Minibinder design against an NLP/P60 family lipoprotein

The target is an NLP/P60 family lipoprotein from Staphylococcus caeli, or possibly one domain of it.

Target sequence: MNGPTKPDPDVKPNPSPDTTHSQDTAPVINTLDQNQQELVKYAKEQLGTPYKWGGSQMSNANQADGALDCSGLTQGLYKKIGFDLPRVTTEQVNAGKEVSKSEIQPGDLVFYNGTGHVAIYIGNDTVIHAPEENDVVKESPLNMMPVENVRRIL

Starting binder sequence: QKIYKAKSPKEVHIYMTEIANDYLKEHGLSDEELGKKSMEELKKIIDEIMEEGRRAFPGMNSPTFRQSMIFPRNYLKQRFLALKLKYERSQ

Predicted starting complex, target first:
């Protein structure tokens, strides 16, 4: 319950849009920024997860005990925030809407090599992805390879 | 063995697609037959296609060429995974 303890009114002017006084059993509705923050958090929790072609097993947070391929990672991340993505990159490339690389935002799916590889943008010119056999889920520069397509799910 | 000279990563992808399709046809590997394979068998097939592809571009060994070969490999992995999942759903 967000009871009597409120932030100082002179602190950052960006309060939650739907909460102020009391909590009840109403469904929680995330804002776009909250979805982006949760995706980035969940993506970072998968760092170190071994790559496995065909893998769709998300790790427990920061335990690296799962096994994921590139589209299994993106599918699993979006499922954690209530969005269903197709399992393979050749279908994920048609999900959501296309956006220009210059308008990229955290949570956007980034496709490389046509439709052969997908990553998730986490801000600061950085993606997280499951790159290849004998490697692990890792951060890489957005421009590690030429960006072919960007899809916004959120 | 067919030999190609590619001017761009797009041409590498086009020619690798031809190489893959020829390989699959020559070995009688229809979409249904691929869907029945284990993941390990599919990996071996991809490795064989990629090795045949590397021999098909003699004299091309620049960093740009090596990077462009990642694309057809990853595309085959996605194609074969989709066929495997389709087979598993059909039972």
């Amino acid at each position: 319950m967000n009871g009597p303890t409120k932030p100082d009114p002179d602190v950052k002017p960006n309060p939650s849009p739907d909460t102020t006084h009391s909590q009840d059993t109403a469904p929680v509705i995330n804002t776009l920024d909250q979805n982006q923050q949760e995706l980035v958090k969940y993506a970072k929790e998968q760092l170190g997860t071994p790559y496995k072609w065909g893998g769709s097993q998300m790790s427990n947070a920061n335990q690296a005990d799962g096994a994921l391929d590139c589209s299994g990672l993106t599918q699993g991340l979006y499922k954690k925030i209530g969005f269903d993505l197709p399992r393979v990159t050749t279908e994920q490339v048609n999900a959501g809407k296309e956006v220009s690389k210059s308008e990229i935002q955290p949570g956007d799916l980034v496709f490389y090599n046509g439709t052969g590889h997908v990553a998730i943008y986490i801000g600061n010119d950085t993606v997280i992805h499951a790159p290849e056999e004998n490697d692990v889920v890792k951060e890489s520069p957005l421009n590690m390879m030429p960006v072919e397509n960007v899809r916004r799910i959120l | 063995q067919k030999i190609y000279k590619a001017k761009s990563p797009k041409e590498v992808h086009i020619y690798m697609t031809e190489i893959a399709n020829d390989y699959l046809k020559e070995h009688g590997l229809s979409d249904e037959e691929l869907g029945k394979k284990s993941m390990e068998e599919l990996k071996k097939i991809i490795d064989e296609i990629m090795e045949e592809g590397r021999r098909a571009f003699p004299g091309m060994n620049s960093p740009t060429f090596r990077q462009s070969m990642i694309f057809p490999r990853n595309y085959l992995k996605q194609r074969f995974l989709a066929l495997k999942l389709k087979y598993e759903r059909s039972q």

Every structure and outcome here reflects a computed prediction of the interface, and none is a laboratory measurement.

Variant 1. L42F, in helix 3 of the binder, is expected to reduce affinity relative to the starting design. L42 packs against W53, a tryptophan in a target loop, and F42 does the same without finding another partner. The contacts alone do not explain the drop. Binder residues M39, I46, K77 and F80 also crowd around this tryptophan, so a rigid aromatic ring may fit less well than leucine. The starting sequence remains the working design.

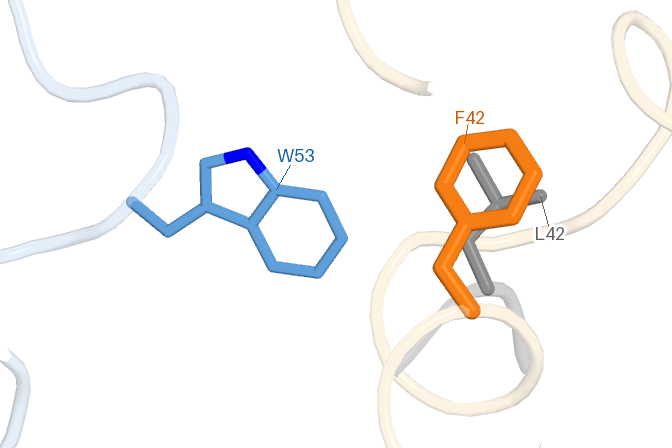
L42F beside target W53, with the old side chain in gray, the new one in orange and target residues in blue. Each close-up shows one of several predicted models, with close polar atoms joined by dashes; the text goes by what most predictions agree on, which may be fewer bonds.

Variant 2. With Q78R in helix 4, the design is expected to be a much weaker binder. Q78 rests against target T89 and hydrogen bonds to both its side chain and its backbone. With arginine in its place, the binder cannot be positioned reliably on the target, so there are no new contacts to interpret. A plausible reading is that the site suits a neutral amide, which can both donate and accept hydrogen bonds, and cannot accommodate a longer, charged group that only donates. Q78 stays.

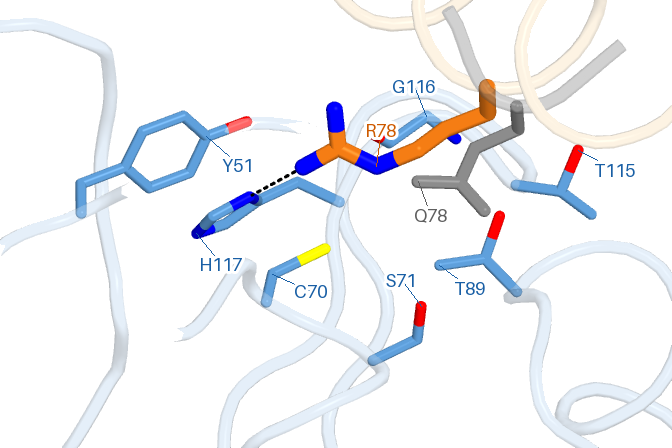
Q78R with nearby target residues, including C70, S71, T89 and G116.

Variant 3. K77I, also in helix 4, is expected to reduce affinity sharply. K77 hydrogen bonds to target Y51, forms a salt bridge with target E132, and meets target W53 through packing and a backbone hydrogen bond. Isoleucine preserves the W53 contacts but has no polar group for Y51 or E132. Elsewhere, binder P9 and S68 pick up target M145 and binder H13 reaches target N113, while binder F71, N74 and Y75 lose their packing on target G114, G116 and T90, respectively. The missing polar contacts are a likely cost, although this variant cannot tell which matters more. The mutation is dropped.

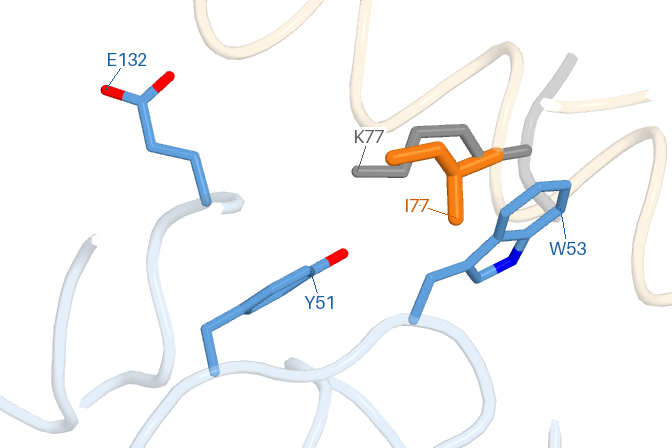
K77I with target Y51, W53 and E132.

Variant 4. K77Q is expected to enhance affinity greatly. Glutamine keeps the hydrogen bond to target Y51 and the contacts with target W53, adds packing against Y51, and gives up the salt bridge with target E132. Binder P9 now lies against target M145 and P146, and binder H13 against target N113, while binder F71, N74 and Y75 lose the same packing as in variant 3. Since both K77I and K77Q remove the salt bridge and rearrange the interface similarly, their opposite outcomes point toward Y51. The position appears to prefer a polar side chain that fits closely against the tyrosine, with no need for a charge. K77Q becomes the working design.

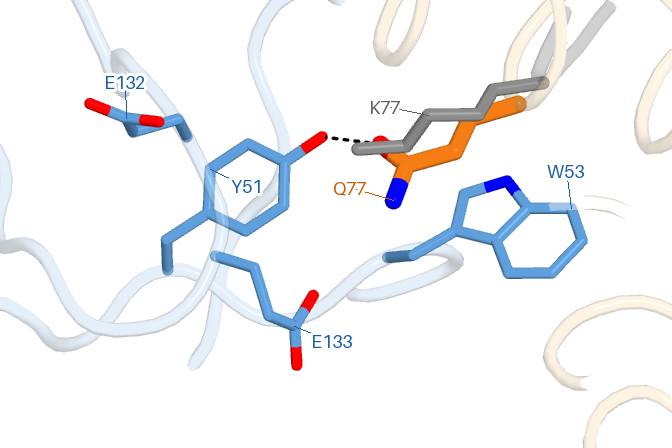
K77Q with target Y51, W53, E132 and E133.

Variant 5. Adding N74D in helix 4 gives what is expected to be a weaker binder. In the working design, N74 hydrogen bonds to target H117 and to the backbone of target P131. Aspartate loses these bonds, instead bonding to target N113 and touching target G116. Binder K43 gains packing on target W53, but binder P9 and H13 lose their hold on target M145, P146 and N113. The proline backbone offers only a carbonyl oxygen, which needs a donor. Asparagine has one and a charged aspartate does not, which may explain the loss. N74 is retained.

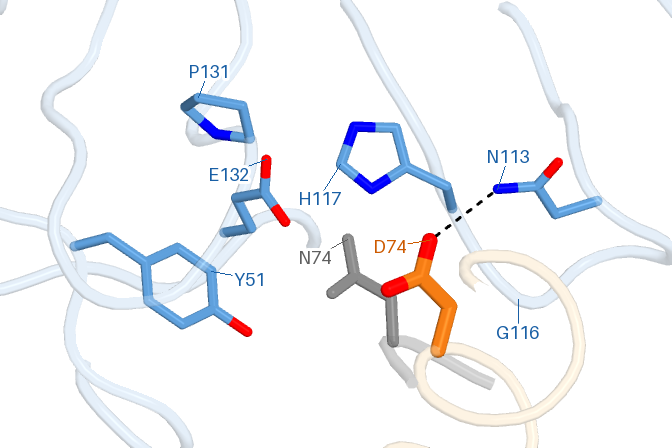
N74D with target residues including N113, G116, H117 and P131.

Variant 6. K43Q, in helix 3, is expected to leave affinity about the same. K43 only grazes target W53 and E133, whereas Q43 packs against W53. That extra contact brings no clear benefit, suggesting that the position lies at the rim of the interface and tolerates either long, polar side chain. The working design keeps K43.

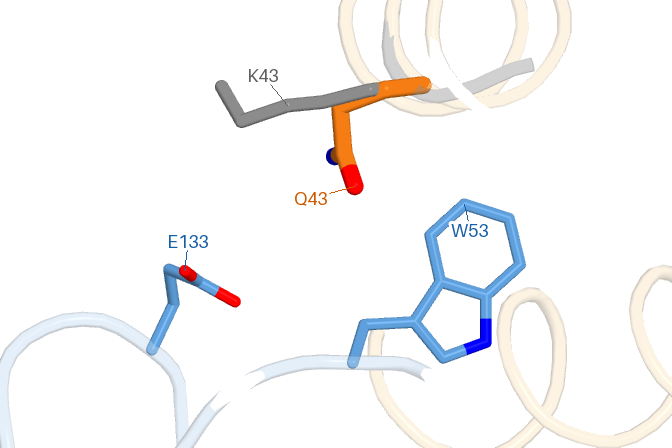
K43Q with target W53 and E133.

Variant 7. The Q77H variant is expected to be a weaker binder than the working design. Histidine still hydrogen bonds to target Y51 and keeps the packing and backbone hydrogen bond with target W53, but it no longer packs against Y51. A salt bridge appears between binder K43 and target E133 without making up the difference. A hydrogen bond to Y51 therefore seems insufficient by itself, as lysine also had one. The flexible, neutral glutamine may simply fit here better than a rigid ring, and it stays.

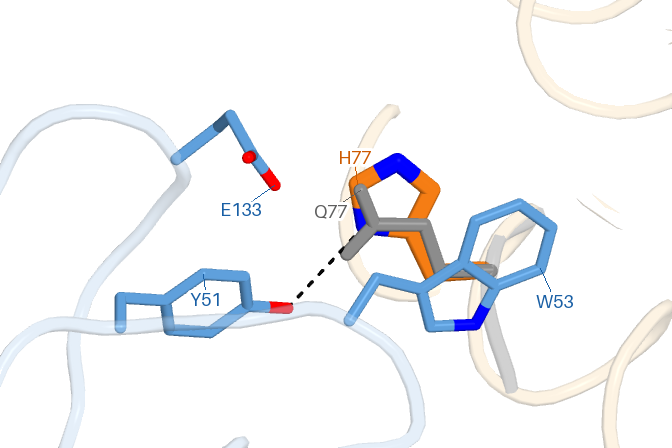
Q77H with target Y51, W53 and E133.

Variant 8. For L81G, in helix 4, affinity is expected to fall substantially. L81 spans target W53 and V88, and glycine, having no side chain, makes only fleeting contact with either. The losses spread to binder L85, which leaves target R87, and binder P9, which leaves target M145 and P146. Removing the leucine probably opens a gap between hydrophobic surfaces, and the flexibility of glycine may also loosen the helix. The mutation is not carried forward.

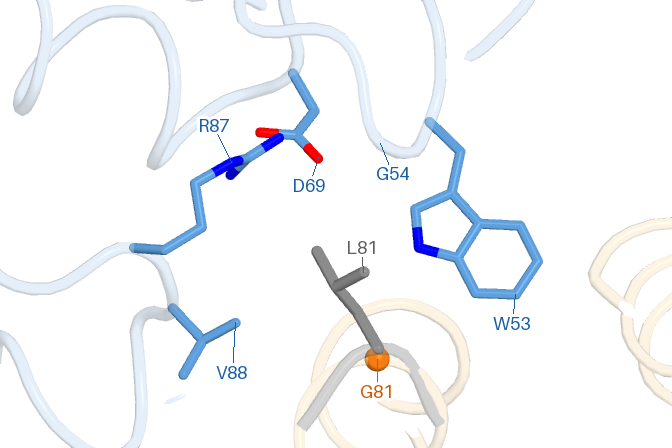
L81G with target W53, G54, D69, R87 and V88.

Variant 9. I46L, in helix 3, is expected to reduce affinity. The two side chains are isomers and both pack on target W53, so the local contacts say little about the result. Farther away, binder N74 and Q78 gain packing on target G116, while binder P9 loses target M145 and P146 and binder H13 loses target N113. Moving the branch point of the side chain may slightly alter how the whole binder sits. I46 remains in the working design.

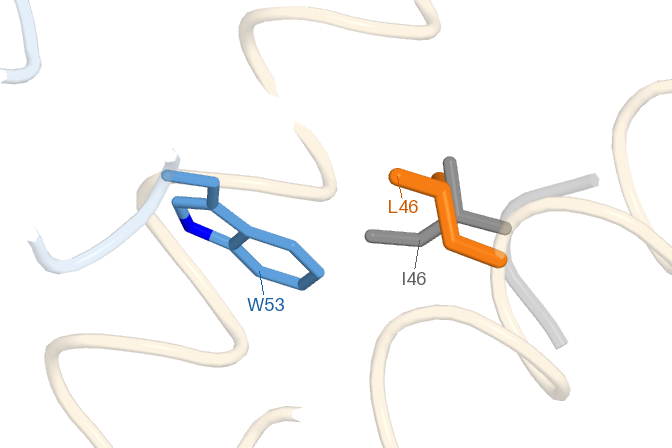
I46L beside target W53.

Variant 10. Introducing A82D into helix 4 is expected to yield a weaker binder. A82 packs on target V88. Aspartate maintains that contact but brings a negative charge close to target E91, and binder P9 and H13 again lose their packing on target M145, P146 and N113. Repulsion from the glutamate, together with the cost of holding a charge against valine, is a reasonable explanation. Alanine is kept.

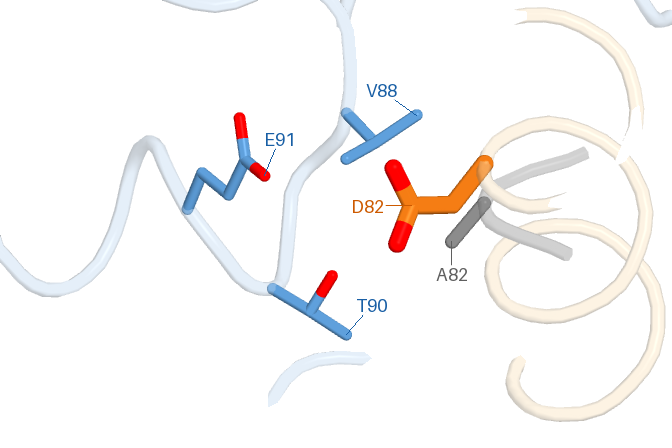
A82D with target V88, T90 and E91.

Variant 11. L81E is expected to cause a large reduction in affinity. Glutamate still packs on target V88, replaces leucine's packing on target W53 with a hydrogen bond, and forms a salt bridge with target R87. However, it also sits near the negatively charged target D69. Binder A82, L85 and P9 lose packing on target V88, R87 and P146, respectively. Taken with L81G, this suggests that the position needs hydrophobic bulk, and that new polar bonds cannot compensate for its loss, particularly with a like charge nearby. L81 stays.

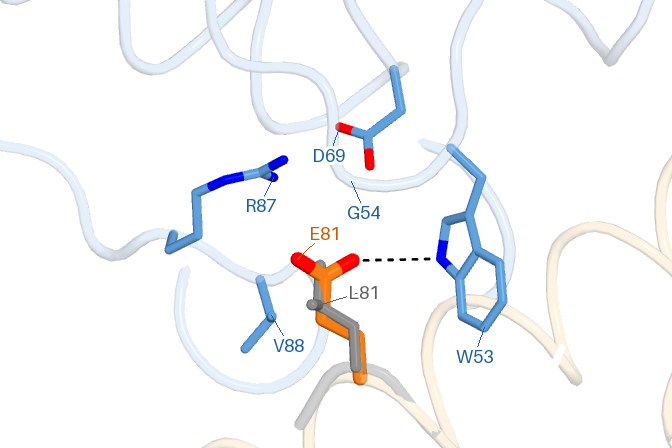
L81E with target W53, G54, D69, R87 and V88.

Variant 12. With I46V, the design is expected to be a weaker binder. Valine retains the branching of isoleucine but is one carbon shorter. It still packs on target W53, and the only contact lost is between binder P9 and target P146, so the contacts give no clear cause. Because leucine also fares worse, both the length and the shape of isoleucine may matter beside the tryptophan. The working design is unchanged.

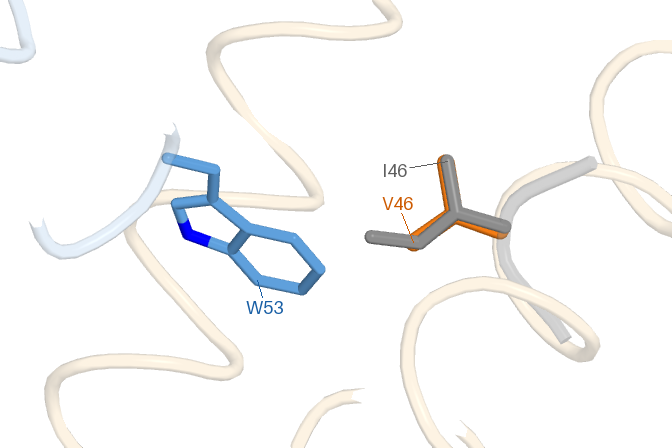
I46V beside target W53.

Variant 13. Q78R, now made alongside K77Q, is again expected to reduce affinity severely. In this background Q78 hydrogen bonds to target S71, in addition to packing on target T89 and bonding to its side chain and backbone. The arginine variant once more yields no trustworthy model of the complex. The same result in both backgrounds supports the idea that Q78 is an anchor whose size and hydrogen bonding closely match the site. It is retained.

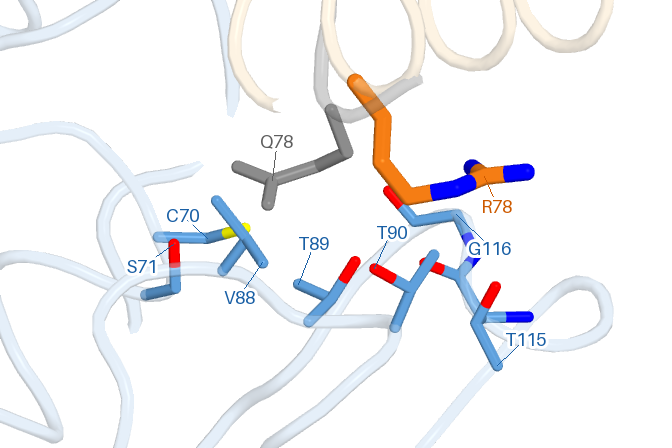
Q78R with surrounding target residues, including S71, V88, T89 and T90.

Variant 14. P9N, in helix 1, is expected to produce a weaker binder. The ring of P9 lies against target M145 and P146, whereas asparagine makes no lasting contact with the target. This nonpolar patch probably suits a compact hydrophobic ring better than an amide. Several earlier variants lost these contacts indirectly, and changing the residue itself gives more direct evidence that they contribute. P9 stays.

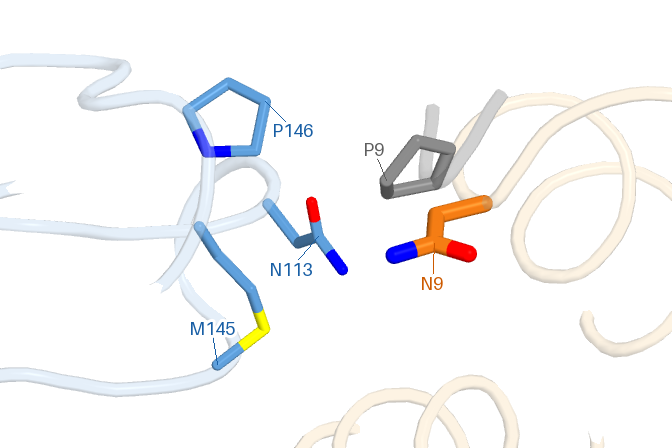
P9N with target N113, M145 and P146.

Variant 15. P72Q, in helix 4, is expected to enhance affinity. P72 has no persistent contact with the target, while Q72 reaches target N113 and hydrogen bonds to it. Amide side chains pair well because each carries a donor and an acceptor. Replacing proline also restores a backbone NH, which may help the helix, and this variant cannot separate the two effects. The working design now carries K77Q+P72Q.

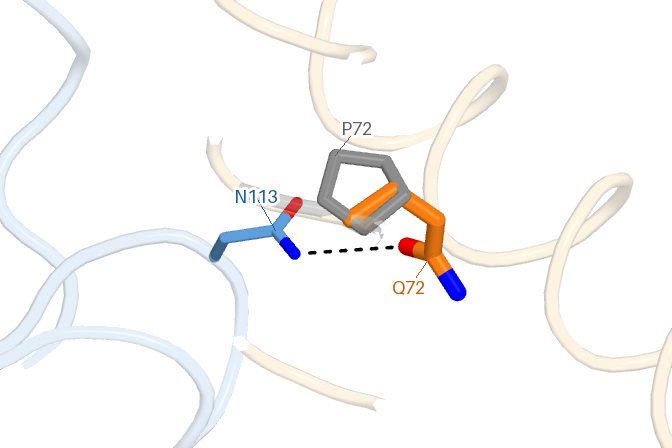
P72Q beside target N113.

Variant 16. Q77I, made in this new working design, is expected to reduce affinity. Isoleucine still packs on target W53 but loses glutamine's hydrogen bond to target Y51 and the backbone hydrogen bond with W53. Binder F80 also loses its packing on W53. The drop is less pronounced than for K77I in the starting design, but both comparisons suggest that hydrophobic contact alone does not satisfy this position. Q77 is kept.

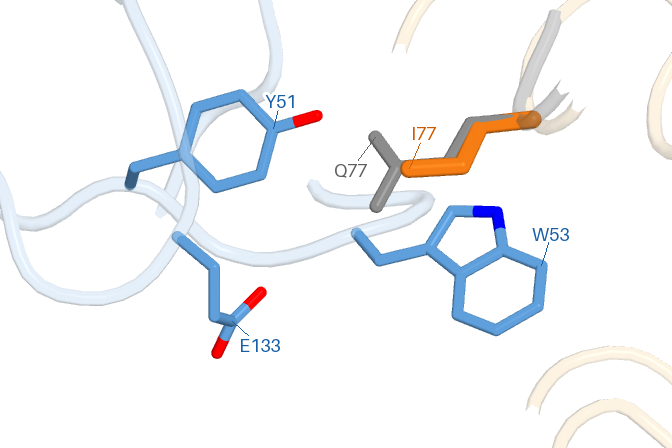
Q77I with target Y51, W53 and E133.

The best design overall is K77Q+P72Q, which is expected to be a much stronger binder than the starting design and has a confidently predicted interface.

Final binder sequence: QKIYKAKSPKEVHIYMTEIANDYLKEHGLSDEELGKKSMEELKKIIDEIMEEGRRAFPGMNSPTFRQSMIFQRNYLQQRFLALKLKYERSQ

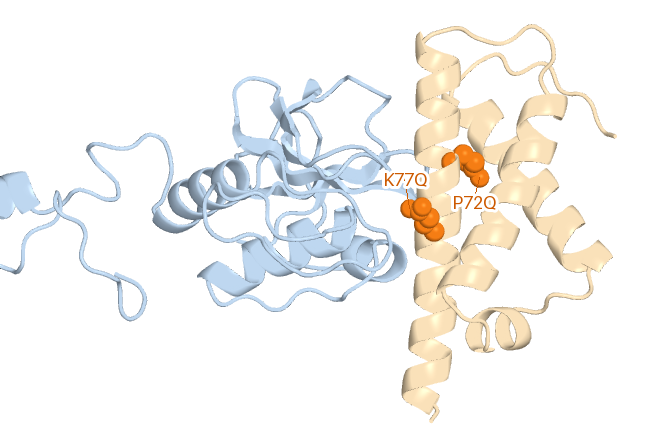
The final complex, with the target in pale blue, the binder in pale orange and the mutated side chains Q72 and Q77 as orange spheres.

Against this target, the predictions favor a binder whose helix 4 presents neutral amides to the polar residues of the site. Binder Q77 engages target Y51 and W53, Q78 bonds to target S71 and T89, N74 bonds to target H117 and the P131 backbone, and Q72 bonds to target N113. Lysine, histidine and isoleucine all fare worse than glutamine at binder position 77, and arginine at 78 and aspartate at 74 are best avoided.

The predictions also favor closely fitted hydrophobic side chains around these bonds. Binder L81 bridges target W53 and V88, L42 and I46 flank W53, A82 rests on V88, and P9 covers target M145 and P146. Even conservative substitutions at binder positions 42 and 46 are disfavored, as are glycine at 81, asparagine at 9, and acidic residues at 81 and 82, near target D69 and E91. Binder position 43 accepts lysine or glutamine. Binder M39 and F80 on target W53, and binder F71 against target Y112, H117, M144 and M145, also line the modelled interface, but their preferences remain untested.